Engineer: A phenylalanine sits in a loop near the N terminus of our target, the histidine triad nucleotide-binding protein of Nakamurella antarctica. The binder is an antibody Fv.

Target sequence: MSVEEREFCVFCAIAAGDLPADIVSRSDDVLAFRDLAPKAPTHILLIPTEHYANAAELACARPATAAQLISMAASIAAEEGVGDGYRLIFNTGEKGGQTVFHAHLHLLAGRGMPGF

Starting Fv: VH: QVQLQQSDAELVKPGASVKISCKASGYGSNKFKMHWAKQKPEQGLEWIGYIKPKDGDTKYNEKFKGKATLTADKSSSTAYMQLNSLTSEDSAVYFCKRGKLAHWGQGTTLTVSS VL: DIQMTQSPASLSVSVGETVTITCRASENINNRLAWYQQKQGKSPQLLVYAASNLLDGVPSRFSGSGSGTQYSLKINSLQSEDFGSYYCQHYGSSSLTFGGGTRLEIK

Backbone model:
Amino acid sequence: MSVEEREFCVFCAIAAGDLPADIVSRSDDVLAFRDLAPKAPTHILLIPTEHYANAAELACARPATAAQLISMAASIAAEEGVGDGYRLIFNTGEKGGQTVFHAHLHLLAGRGMPGF
Amino acid sequence: QVQLQQSDAELVKPGASVKISCKASGYGSNKFKMHWAKQKPEQGLEWIGYIKPKDGDTKYNEKFKGKATLTADKSSSTAYMQLNSLTSEDSAVYFCKRGKLAHWGQGTTLTVSS
Amino acid sequence: DIQMTQSPASLSVSVGETVTITCRASENINNRLAWYQQKQGKSPQLLVYAASNLLDGVPSRFSGSGSGTQYSLKINSLQSEDFGSYYCQHYGSSSLTFGGGTRLEIK
Repeated sequence: MSVEEREFCVFCAIAAGDLPADIVSRSDDVLAFRDLAPKAPTHILLIPTEHYANAAELACARPATAAQLISMAASIAAEEGVGDGYRLIFNTGEKGGQTVFHAHLHLLAGRGMPGF
Repeated sequence: QVQLQQSDAELVKPGASVKISCKASGYGSNKFKMHWAKQKPEQGLEWIGYIKPKDGDTKYNEKFKGKATLTADKSSSTAYMQLNSLTSEDSAVYFCKRGKLAHWGQGTTLTVSS
Repeated sequence: DIQMTQSPASLSVSVGETVTITCRASENINNRLAWYQQKQGKSPQLLVYAASNLLDGVPSRFSGSGSGTQYSLKINSLQSEDFGSYYCQHYGSSSLTFGGGTRLEIK
């Protein structure tokens, strides 16, 4: 019996149903759940159920799943009543603000946000 | 919100069989493994096995092969554990558990008395 | 199969004391170690996962540590609600393995 060699991933554990999460939507390939420390009135995380370190790796290996993160986020924004304005963010790498190294899309809405 | 609701306590005679249920509610509940564990009074927890409700895949602790049979009905999101040829050693609280970590049923007390 | 040896089996302590419970695995389990608290008549409640990660809502007086084959749960400044049983669990394979448990009793 082998022990897993890969470092523990909290998002893999959530996708597997091992840890609690406030699930808002799911498919076979994508899971959406509320952030525990929201940065906006609507702050939802969308993840692939398979483990990829960041959005670029996900998009390379599973382009349809990467697209589904965005389409599911749009559907959720409509259901949350924020379809008229939301921001989708991928953080990549520690310097880019990524703290969990499993690809995840932030859906942020419900307050005004400065443009670029 | 995940809730695991187990069937009521059972009082049975030696030699009988019993079937304990665990109904899962919440998102995609039939996609996750349902584990079972045994706890005798004032003793530790023993893993019995799991079933994956979607396709019926099972794995058993060798100690419980022949004693326990795990089944599931994915249409009702309910997992079952049947215990056969009951003896006083089978008197315990039995838990269902979704996944490896956080989610437990409330437990079902089985009493086997002569 | 992986064996989990938990110690001590029981411990009688006073409120305010610091308690350490240990688990030894028969081989490296790569920090796939959880700690549970169980009150009498209740289901186990997850405290710590991945050896050191506290589940949200668990008081900060609880902490987990260790690596490889040696793991510990520490309870600083014990409170009256902390009495009960504690279990470690290995979860790094498709099977689950529990330690023998530690009963924490008021002195």

Analyst: All structures and binding effects here are computed, not measured. Numbering is sequential along each chain. Binder residues carry VH or VL; the rest are the target's.

Engineer: In CDR-L1, VL Arg32 salt-bridges Glu4, hydrogen-bonds to the Arg6 backbone and touches Phe8. Is VL p.Arg32Asn a gain, a loss or neutral?

Analyst: Neutral, as predicted, so the start remains our template, the best design so far. The asparagine makes no lasting contact, but VL Ser93 now meets Glu4, perhaps compensating.

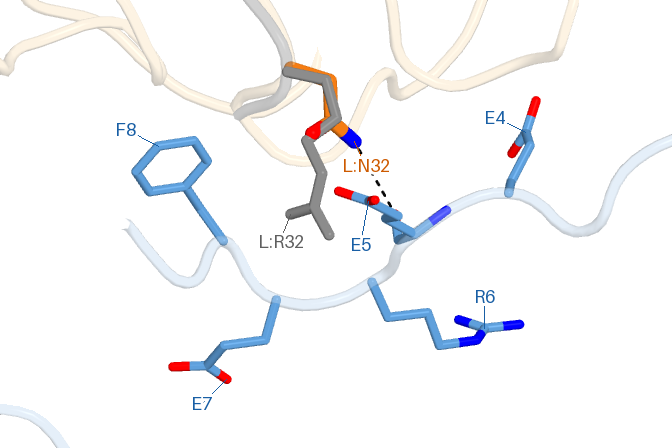
VL p.Arg32Asn near Glu4, Arg6 and Phe8, with the old side chain gray, the new orange and target residues blue. Throughout, dashed lines are the polar contacts of just the one model drawn; a bond that most other predictions lack is treated as absent in the text.

Engineer: VL p.Ser95Arg changes a CDR-L3 residue with no steady contact. Does it qualify as an improvement?

Analyst: It doesn't; predicted binding is flat, and the template stays. Arginine finds no partner either, while a hydrogen bond to the Gly17 backbone passes from VH Arg98 to VH His103.

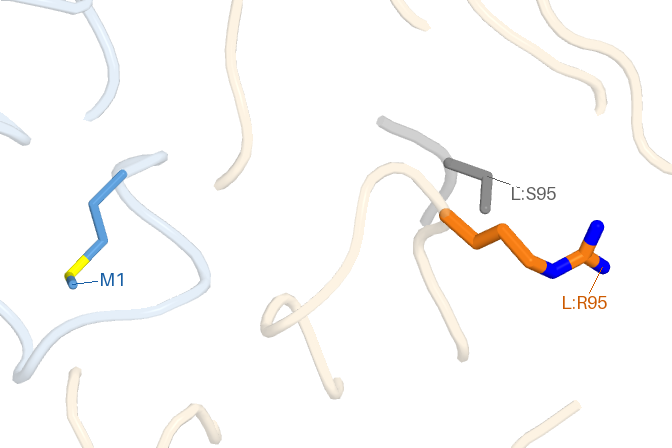
VL p.Ser95Arg with target Met1.

Engineer: Framework VL Tyr49 lies against Phe8, Val10 and Leu19. Is VL p.Tyr49His likely to hurt?

Analyst: Yes, it is predicted to, so tyrosine stays. No reliable pose emerges. Smaller, more polar histidine may cover this hydrophobic patch poorly.

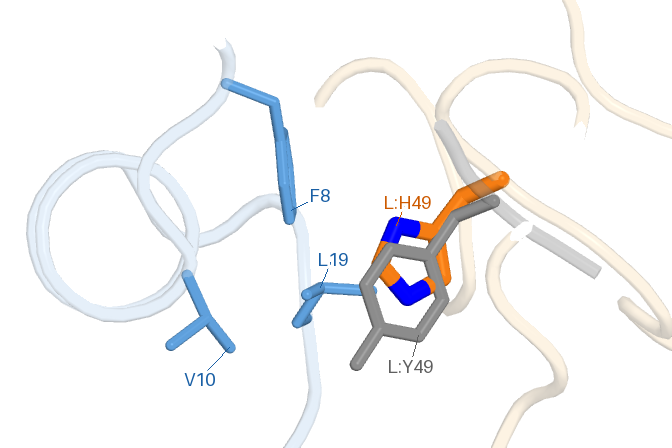
VL p.Tyr49His with target Phe8, Val10 and Leu19.

Engineer: Classify VH p.Tyr27Asn/p.Lys100Arg/p.His103Tyr: enhancing, neutral or detrimental? In CDR-H1, VH Tyr27 touches Ile23 and Arg26. In CDR-H3, VH Lys100 meets Asp18, bonding through its own backbone, and VH His103 touches Pro20.

Analyst: Enhancing, by prediction, and this becomes the template. VH Arg100 adds a salt bridge to Asp18, and VH Tyr103 spans Gly17 through Pro20. VH Asn27 only grazes Arg26, and VL Arg32 leaves Phe8. The CDR-H3 contacts plausibly explain the gain, though no mutation is isolated.

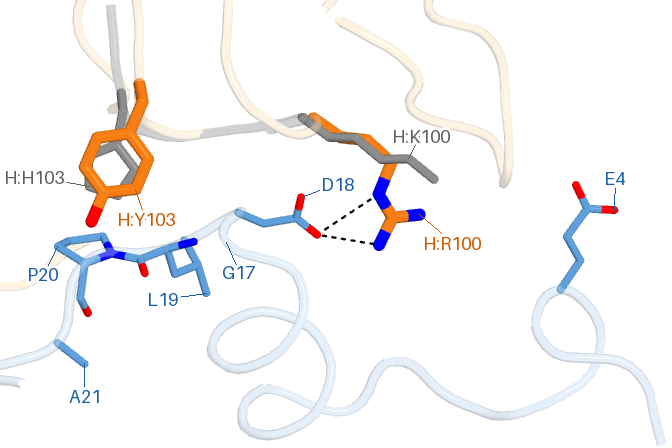
VH p.Lys100Arg/p.His103Tyr with target Gly17 through Ala21.

Engineer: VL Leu55 in CDR-L2 rests on Pro20. With VL p.Leu55Pro, do we lose affinity?

Analyst: Yes, predicted affinity falls, so leucine stays. Proline makes no stable contact, probably lacking the reach to meet Pro20's nonpolar ring.

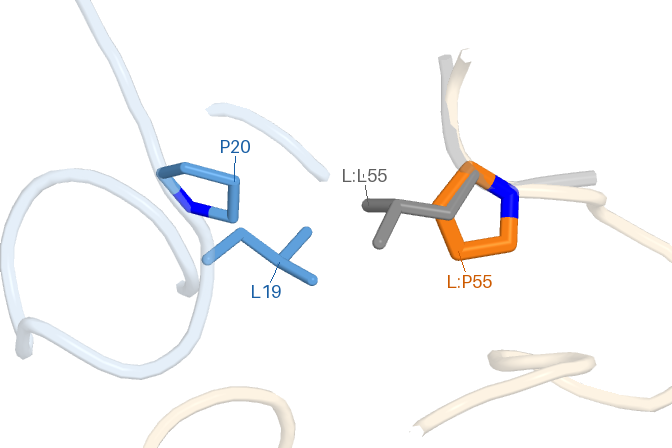
VL p.Leu55Pro with target Leu19 and Pro20.

Engineer: VH Asn27 just brushes Arg26. The reversion VH p.Asn27Tyr would impair recognition: true?

Analyst: Not true; modelled recognition stays steady, and the template is unchanged. Tyrosine covers Ile23, Ser25 and Arg26, yet those contacts apparently add little.

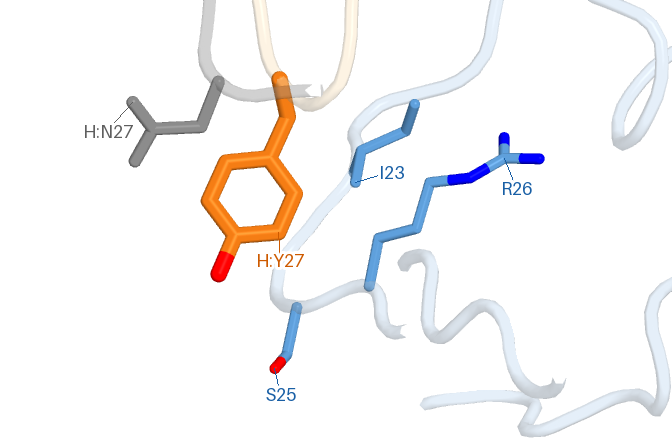
VH p.Asn27Tyr with target Ile23, Ser25 and Arg26, the old binder overlaid on the new pose.

Engineer: Take VH p.Asn27Tyr with VL p.Arg32Tyr/p.Ser94Gly. VH Asn27 grazes Arg26, VL Arg32 now touches Glu4 and bonds to the Val3 and Arg6 backbones, and VL Ser94 has no steady partner. Gain, loss or neutral?

Analyst: A predicted gain, and all three enter the template. VL Tyr32 lies against Glu4 and Phe8 and keeps the Arg6 bond. VH Tyr27 regains its packing and bonds to the Arg26 backbone, while VL Gly94 stays unengaged. Elsewhere, VH Leu101 reaches Phe8, and VL Asn30 and VL Gly92 bond to the Glu5 and Glu4 backbones, respectively. Better enclosure of Phe8 may help, but the credit belongs to the set.

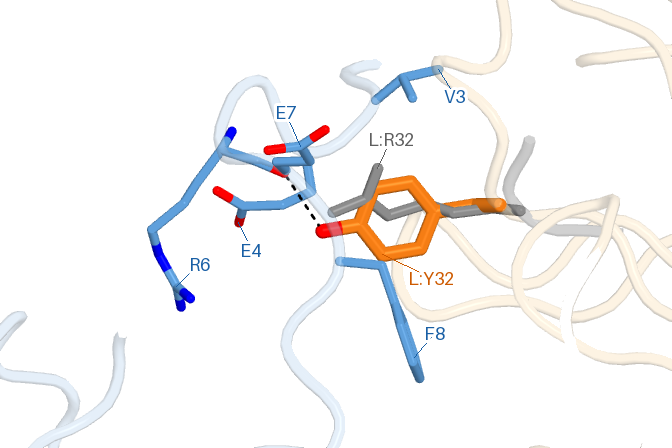
VL p.Arg32Tyr with target Val3, Glu4, Arg6 and Phe8.

Engineer: Does VH p.Tyr103Ile with VL p.Tyr49Gln/p.Leu55Phe qualify as an improvement? VH Tyr103 covers Asp18 through Pro20, VL Tyr49 touches Phe8 and Leu19, and VL Leu55 meets Pro20.

Analyst: It doesn't; predicted binding drops sharply, and the template stands. There is no trustworthy pose, but removing two aromatic rings may strip the nonpolar surface of cover.

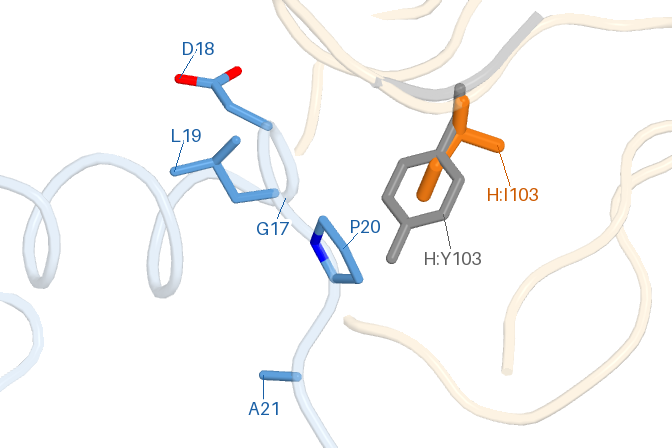
VH p.Tyr103Ile with target Gly17 through Ala21, overlaid on the earlier pose.

Engineer: VH Gly99 skims Gly17 and Asp18, VL Tyr32 engages Glu4, Arg6 and Phe8, and VL Gly92 shares a backbone hydrogen bond with Glu4. Would VH p.Gly99Leu with VL p.Tyr32Val/p.Gly92Ile hurt?

Analyst: Yes, badly, by prediction, so none is kept. The pose is uncertain. Crowding at the glycine positions or loss of the ring could be responsible.

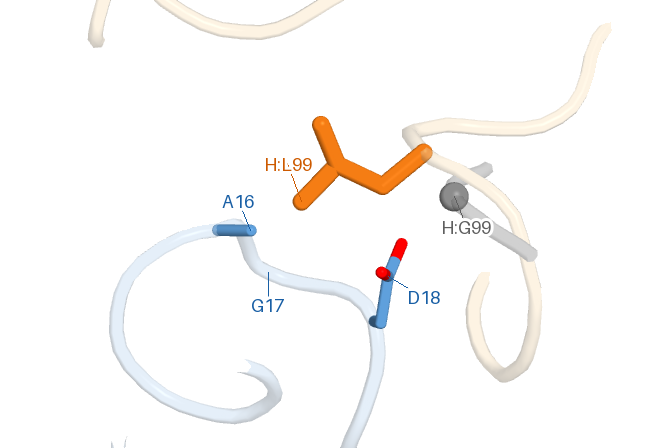
VH p.Gly99Leu with target Ala16, Gly17 and Asp18.

Engineer: How would you classify VH p.Tyr103His alone, replacing the ring over Asp18, Leu19 and Pro20?

Analyst: Strongly detrimental to predicted affinity; tyrosine stays. The variant cannot be placed reliably, suggesting this template depends on the larger ring, although the starting design accommodates histidine.

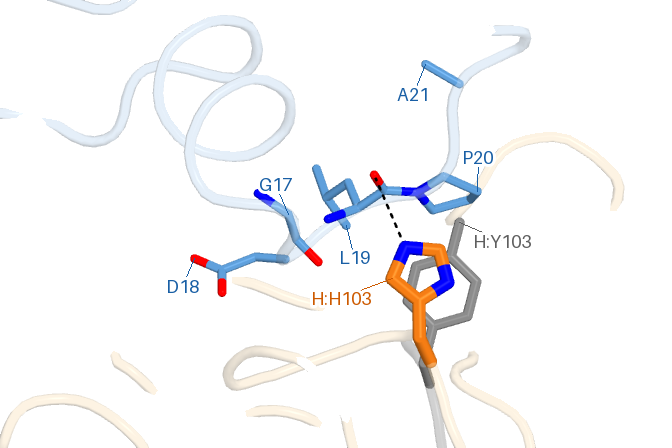
VH p.Tyr103His with target Gly17 through Ala21.

Engineer: VH Tyr103 covers that same stretch, while in CDR-L3, VL His90 grazes Val3 and VL Tyr91 touches Phe8. With VH p.Tyr103Arg and VL p.His90Gly/p.Tyr91Leu, do we lose affinity?

Analyst: Yes, computed affinity falls steeply, and the template holds. VH Arg103 makes a salt bridge and a backbone hydrogen bond to Asp18, VL Leu91 meets Arg6, and VL Gly90 has no partner. The pose shifts, separating VH Tyr27 from Ile23 and breaking VH Lys31's salt bridge with Asp28. The new charge pair seemingly cannot replace the aromatic packing.

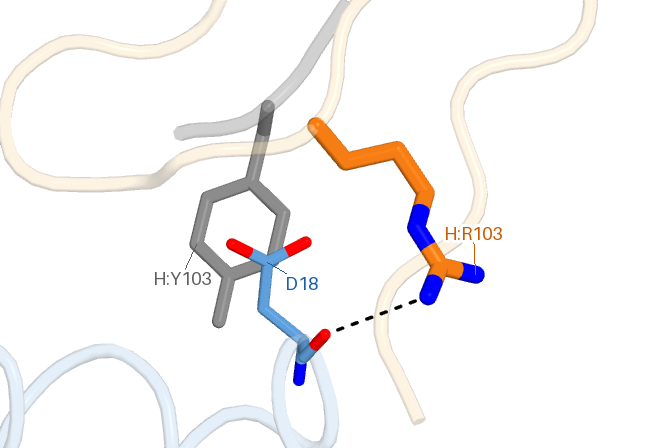
VH p.Tyr103Arg with target Asp18, the old binder overlaid on the new pose.

Engineer: VH Tyr27 contacts Ile23, Ser25 and Arg26, VH Gly99 skims Gly17 and Asp18, and VH Tyr103 covers Asp18 through Pro20. VH p.Tyr27Asp/p.Gly99Tyr/p.Tyr103His would impair recognition: true?

Analyst: True, severely in the prediction, so we keep the template. In a different pose, VH Asp27 salt-bridges Arg26, VH Tyr99 meets Cys12, Ala13, Ala16 and Asp18, and VH His103 touches Gly17. The histidine, harmful alone, may be explanation enough.

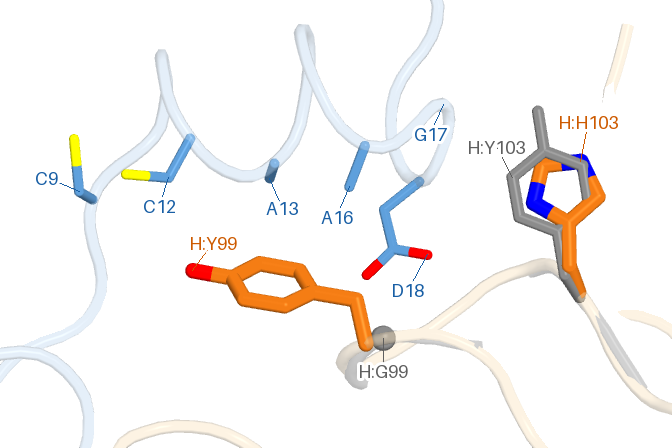
VH p.Gly99Tyr/p.Tyr103His with target Cys12, Ala13 and Ala16 through Asp18, the old binder overlaid on the new pose.

Engineer: VH Gly28 in CDR-H1 has no steady contact. Is VH p.Gly28Thr a gain, a loss or neutral?

Analyst: A large predicted gain, giving a new template. The threonine's backbone hydrogen-bonds to Arg26, and VL Tyr32 gains a bond to the Phe8 backbone. VH Phe32 leaves Arg26, and VH Lys31 loses both its Asp28 salt bridge and its proximity to the like-charged Arg26. Threonine may steady the loop and ease that repulsion, though the contacts alone hardly explain the size of the gain.

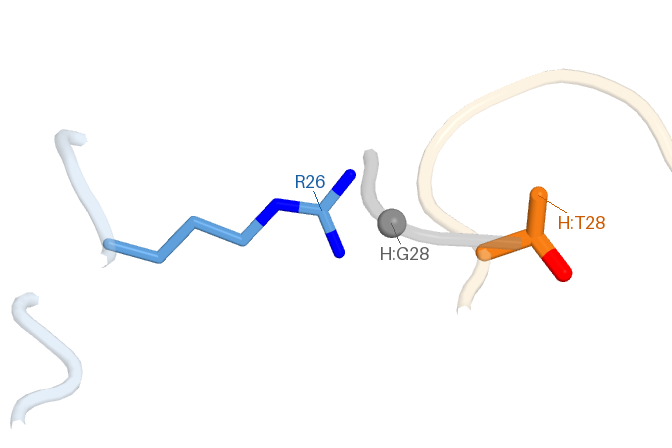
VH p.Gly28Thr with target Arg26.

Engineer: VH Phe32 touches Ala16 and Gly17, VH Arg100 pairs with Asp18, and VL Tyr32 engages Glu4, Arg6 and Phe8. Does VH p.Phe32Ile/p.Arg100Trp with VL p.Tyr32Val qualify as an improvement?

Analyst: It doesn't; expected binding goes far down, and the template stays. No dependable pose results. Losing two existing rings and a salt bridge may all contribute.

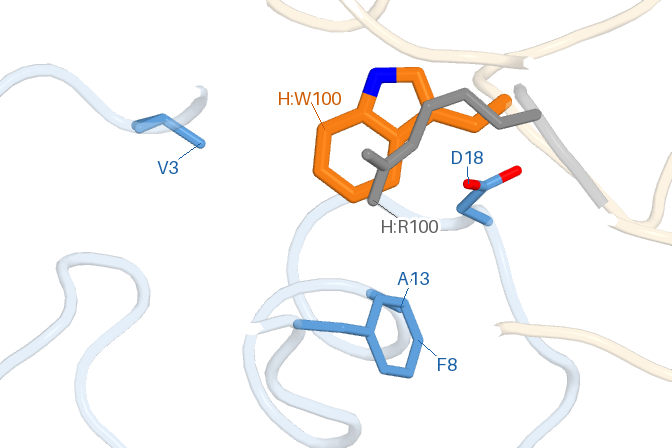
VH p.Arg100Trp with target Phe8, Ala13 and Asp18.

Engineer: VL Glu27 in CDR-L1 scarcely reaches Val3. Is VL p.Glu27Lys likely to hurt?

Analyst: No, the predicted interaction is about the same, so the template is unchanged. Lysine also just brushes Val3, which VL Ile2 now contacts. Charge probably matters little at this edge.

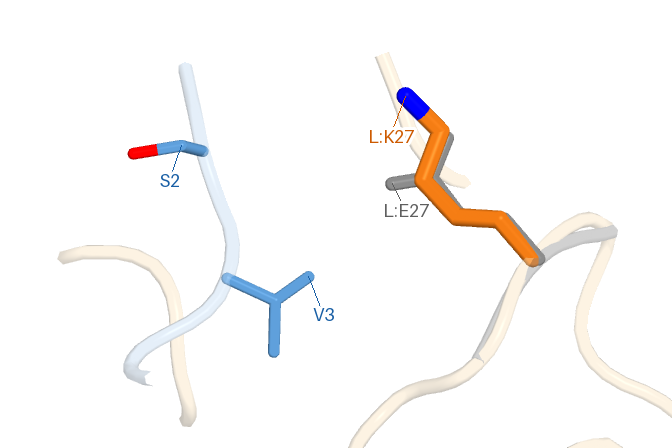
VL p.Glu27Lys with target Ser2 and Val3.

Engineer: Classify this round: VH p.Lys31Arg with VL p.Asn30Gly/p.Ala50Gly. VH Lys31 bonds to the Asp28 backbone, VL Asn30 to the Glu4 and Glu5 backbones, and VL Ala50 touches Phe8.

Analyst: Strongly detrimental, by prediction; none carries forward. VH Arg31 salt-bridges Asp28, but both glycines merely skim the target. VH Tyr27 loses its packing on Arg26, VH Thr28 its bond there, and VL Tyr32 its Glu4 contact. The glycines may remove support around Phe8 and loosen their loops.

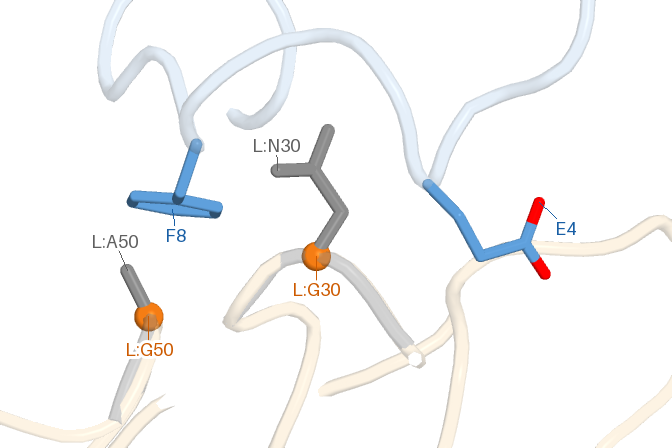
VL p.Asn30Gly/p.Ala50Gly with target Glu4 and Phe8, the old binder overlaid on the new pose.

Engineer: VL Tyr49 covers Phe8, Val10 and Leu19. VL p.Tyr49Asp would impair recognition: true?

Analyst: True; predicted recognition is greatly impaired, and tyrosine stays. The pose is unresolved, but a short, charged side chain probably suits this hydrophobic patch poorly, consistent with the histidine result here.

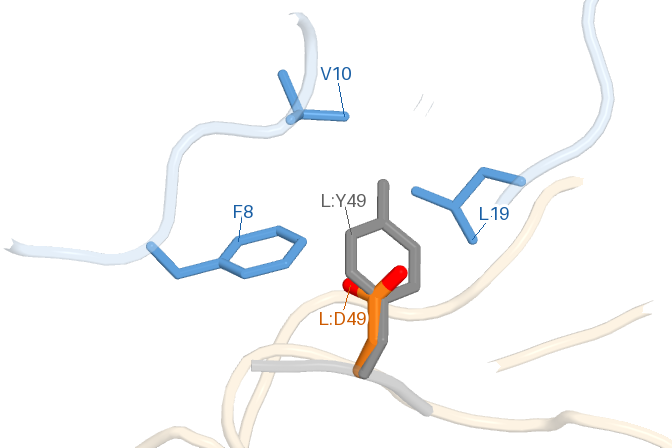
VL p.Tyr49Asp with target Phe8, Val10 and Leu19, overlaid on the earlier pose.

Engineer: Which design is best overall?

Analyst: The one carrying VH p.Gly28Thr/p.Lys100Arg/p.His103Tyr and VL p.Arg32Tyr/p.Ser94Gly. It is predicted to bind far better than the start, with a confidently modelled interface.

Final Fv: VH: QVQLQQSDAELVKPGASVKISCKASGYTSNKFKMHWAKQKPEQGLEWIGYIKPKDGDTKYNEKFKGKATLTADKSSSTAYMQLNSLTSEDSAVYFCKRGRLAYWGQGTTLTVSS VL: DIQMTQSPASLSVSVGETVTITCRASENINNYLAWYQQKQGKSPQLLVYAASNLLDGVPSRFSGSGSGTQYSLKINSLQSEDFGSYYCQHYGSGSLTFGGGTRLEIK

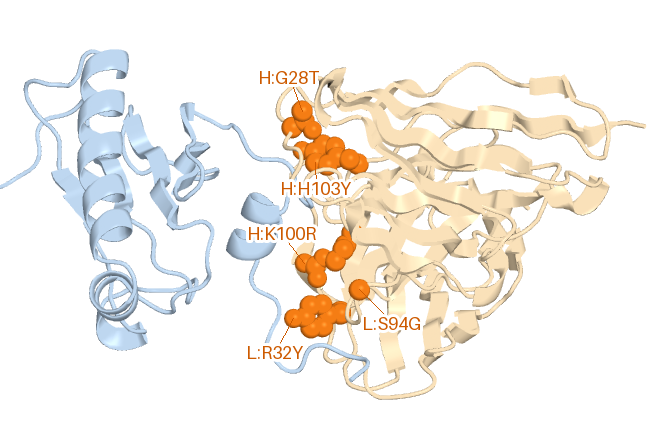
The final complex, with the target pale blue, the binder pale orange and side chains that differ from the start as orange spheres.

Engineer: What does this target want from a binder?

Analyst: The predictions favor aromatic and nonpolar cover over Phe8, Val10, Leu19 and Pro20. Single mutations support VL Tyr49, VH Tyr103 and VL Leu55; support for VL Tyr32, VL Tyr91 and VL Ala50 comes only from combinations. Around that core, they favor VH Thr28 beside Arg26 and, less certainly, VH Arg100 pairing with Asp18 and VL Asn30 bonding to the target backbone. They argue against smaller polar or charged replacements for VL Tyr49 and VH Tyr103, proline at VL 55 and, tentatively, bulk at VH Gly99 or VL Gly92. Nor do they favor giving up existing packing for a new salt bridge.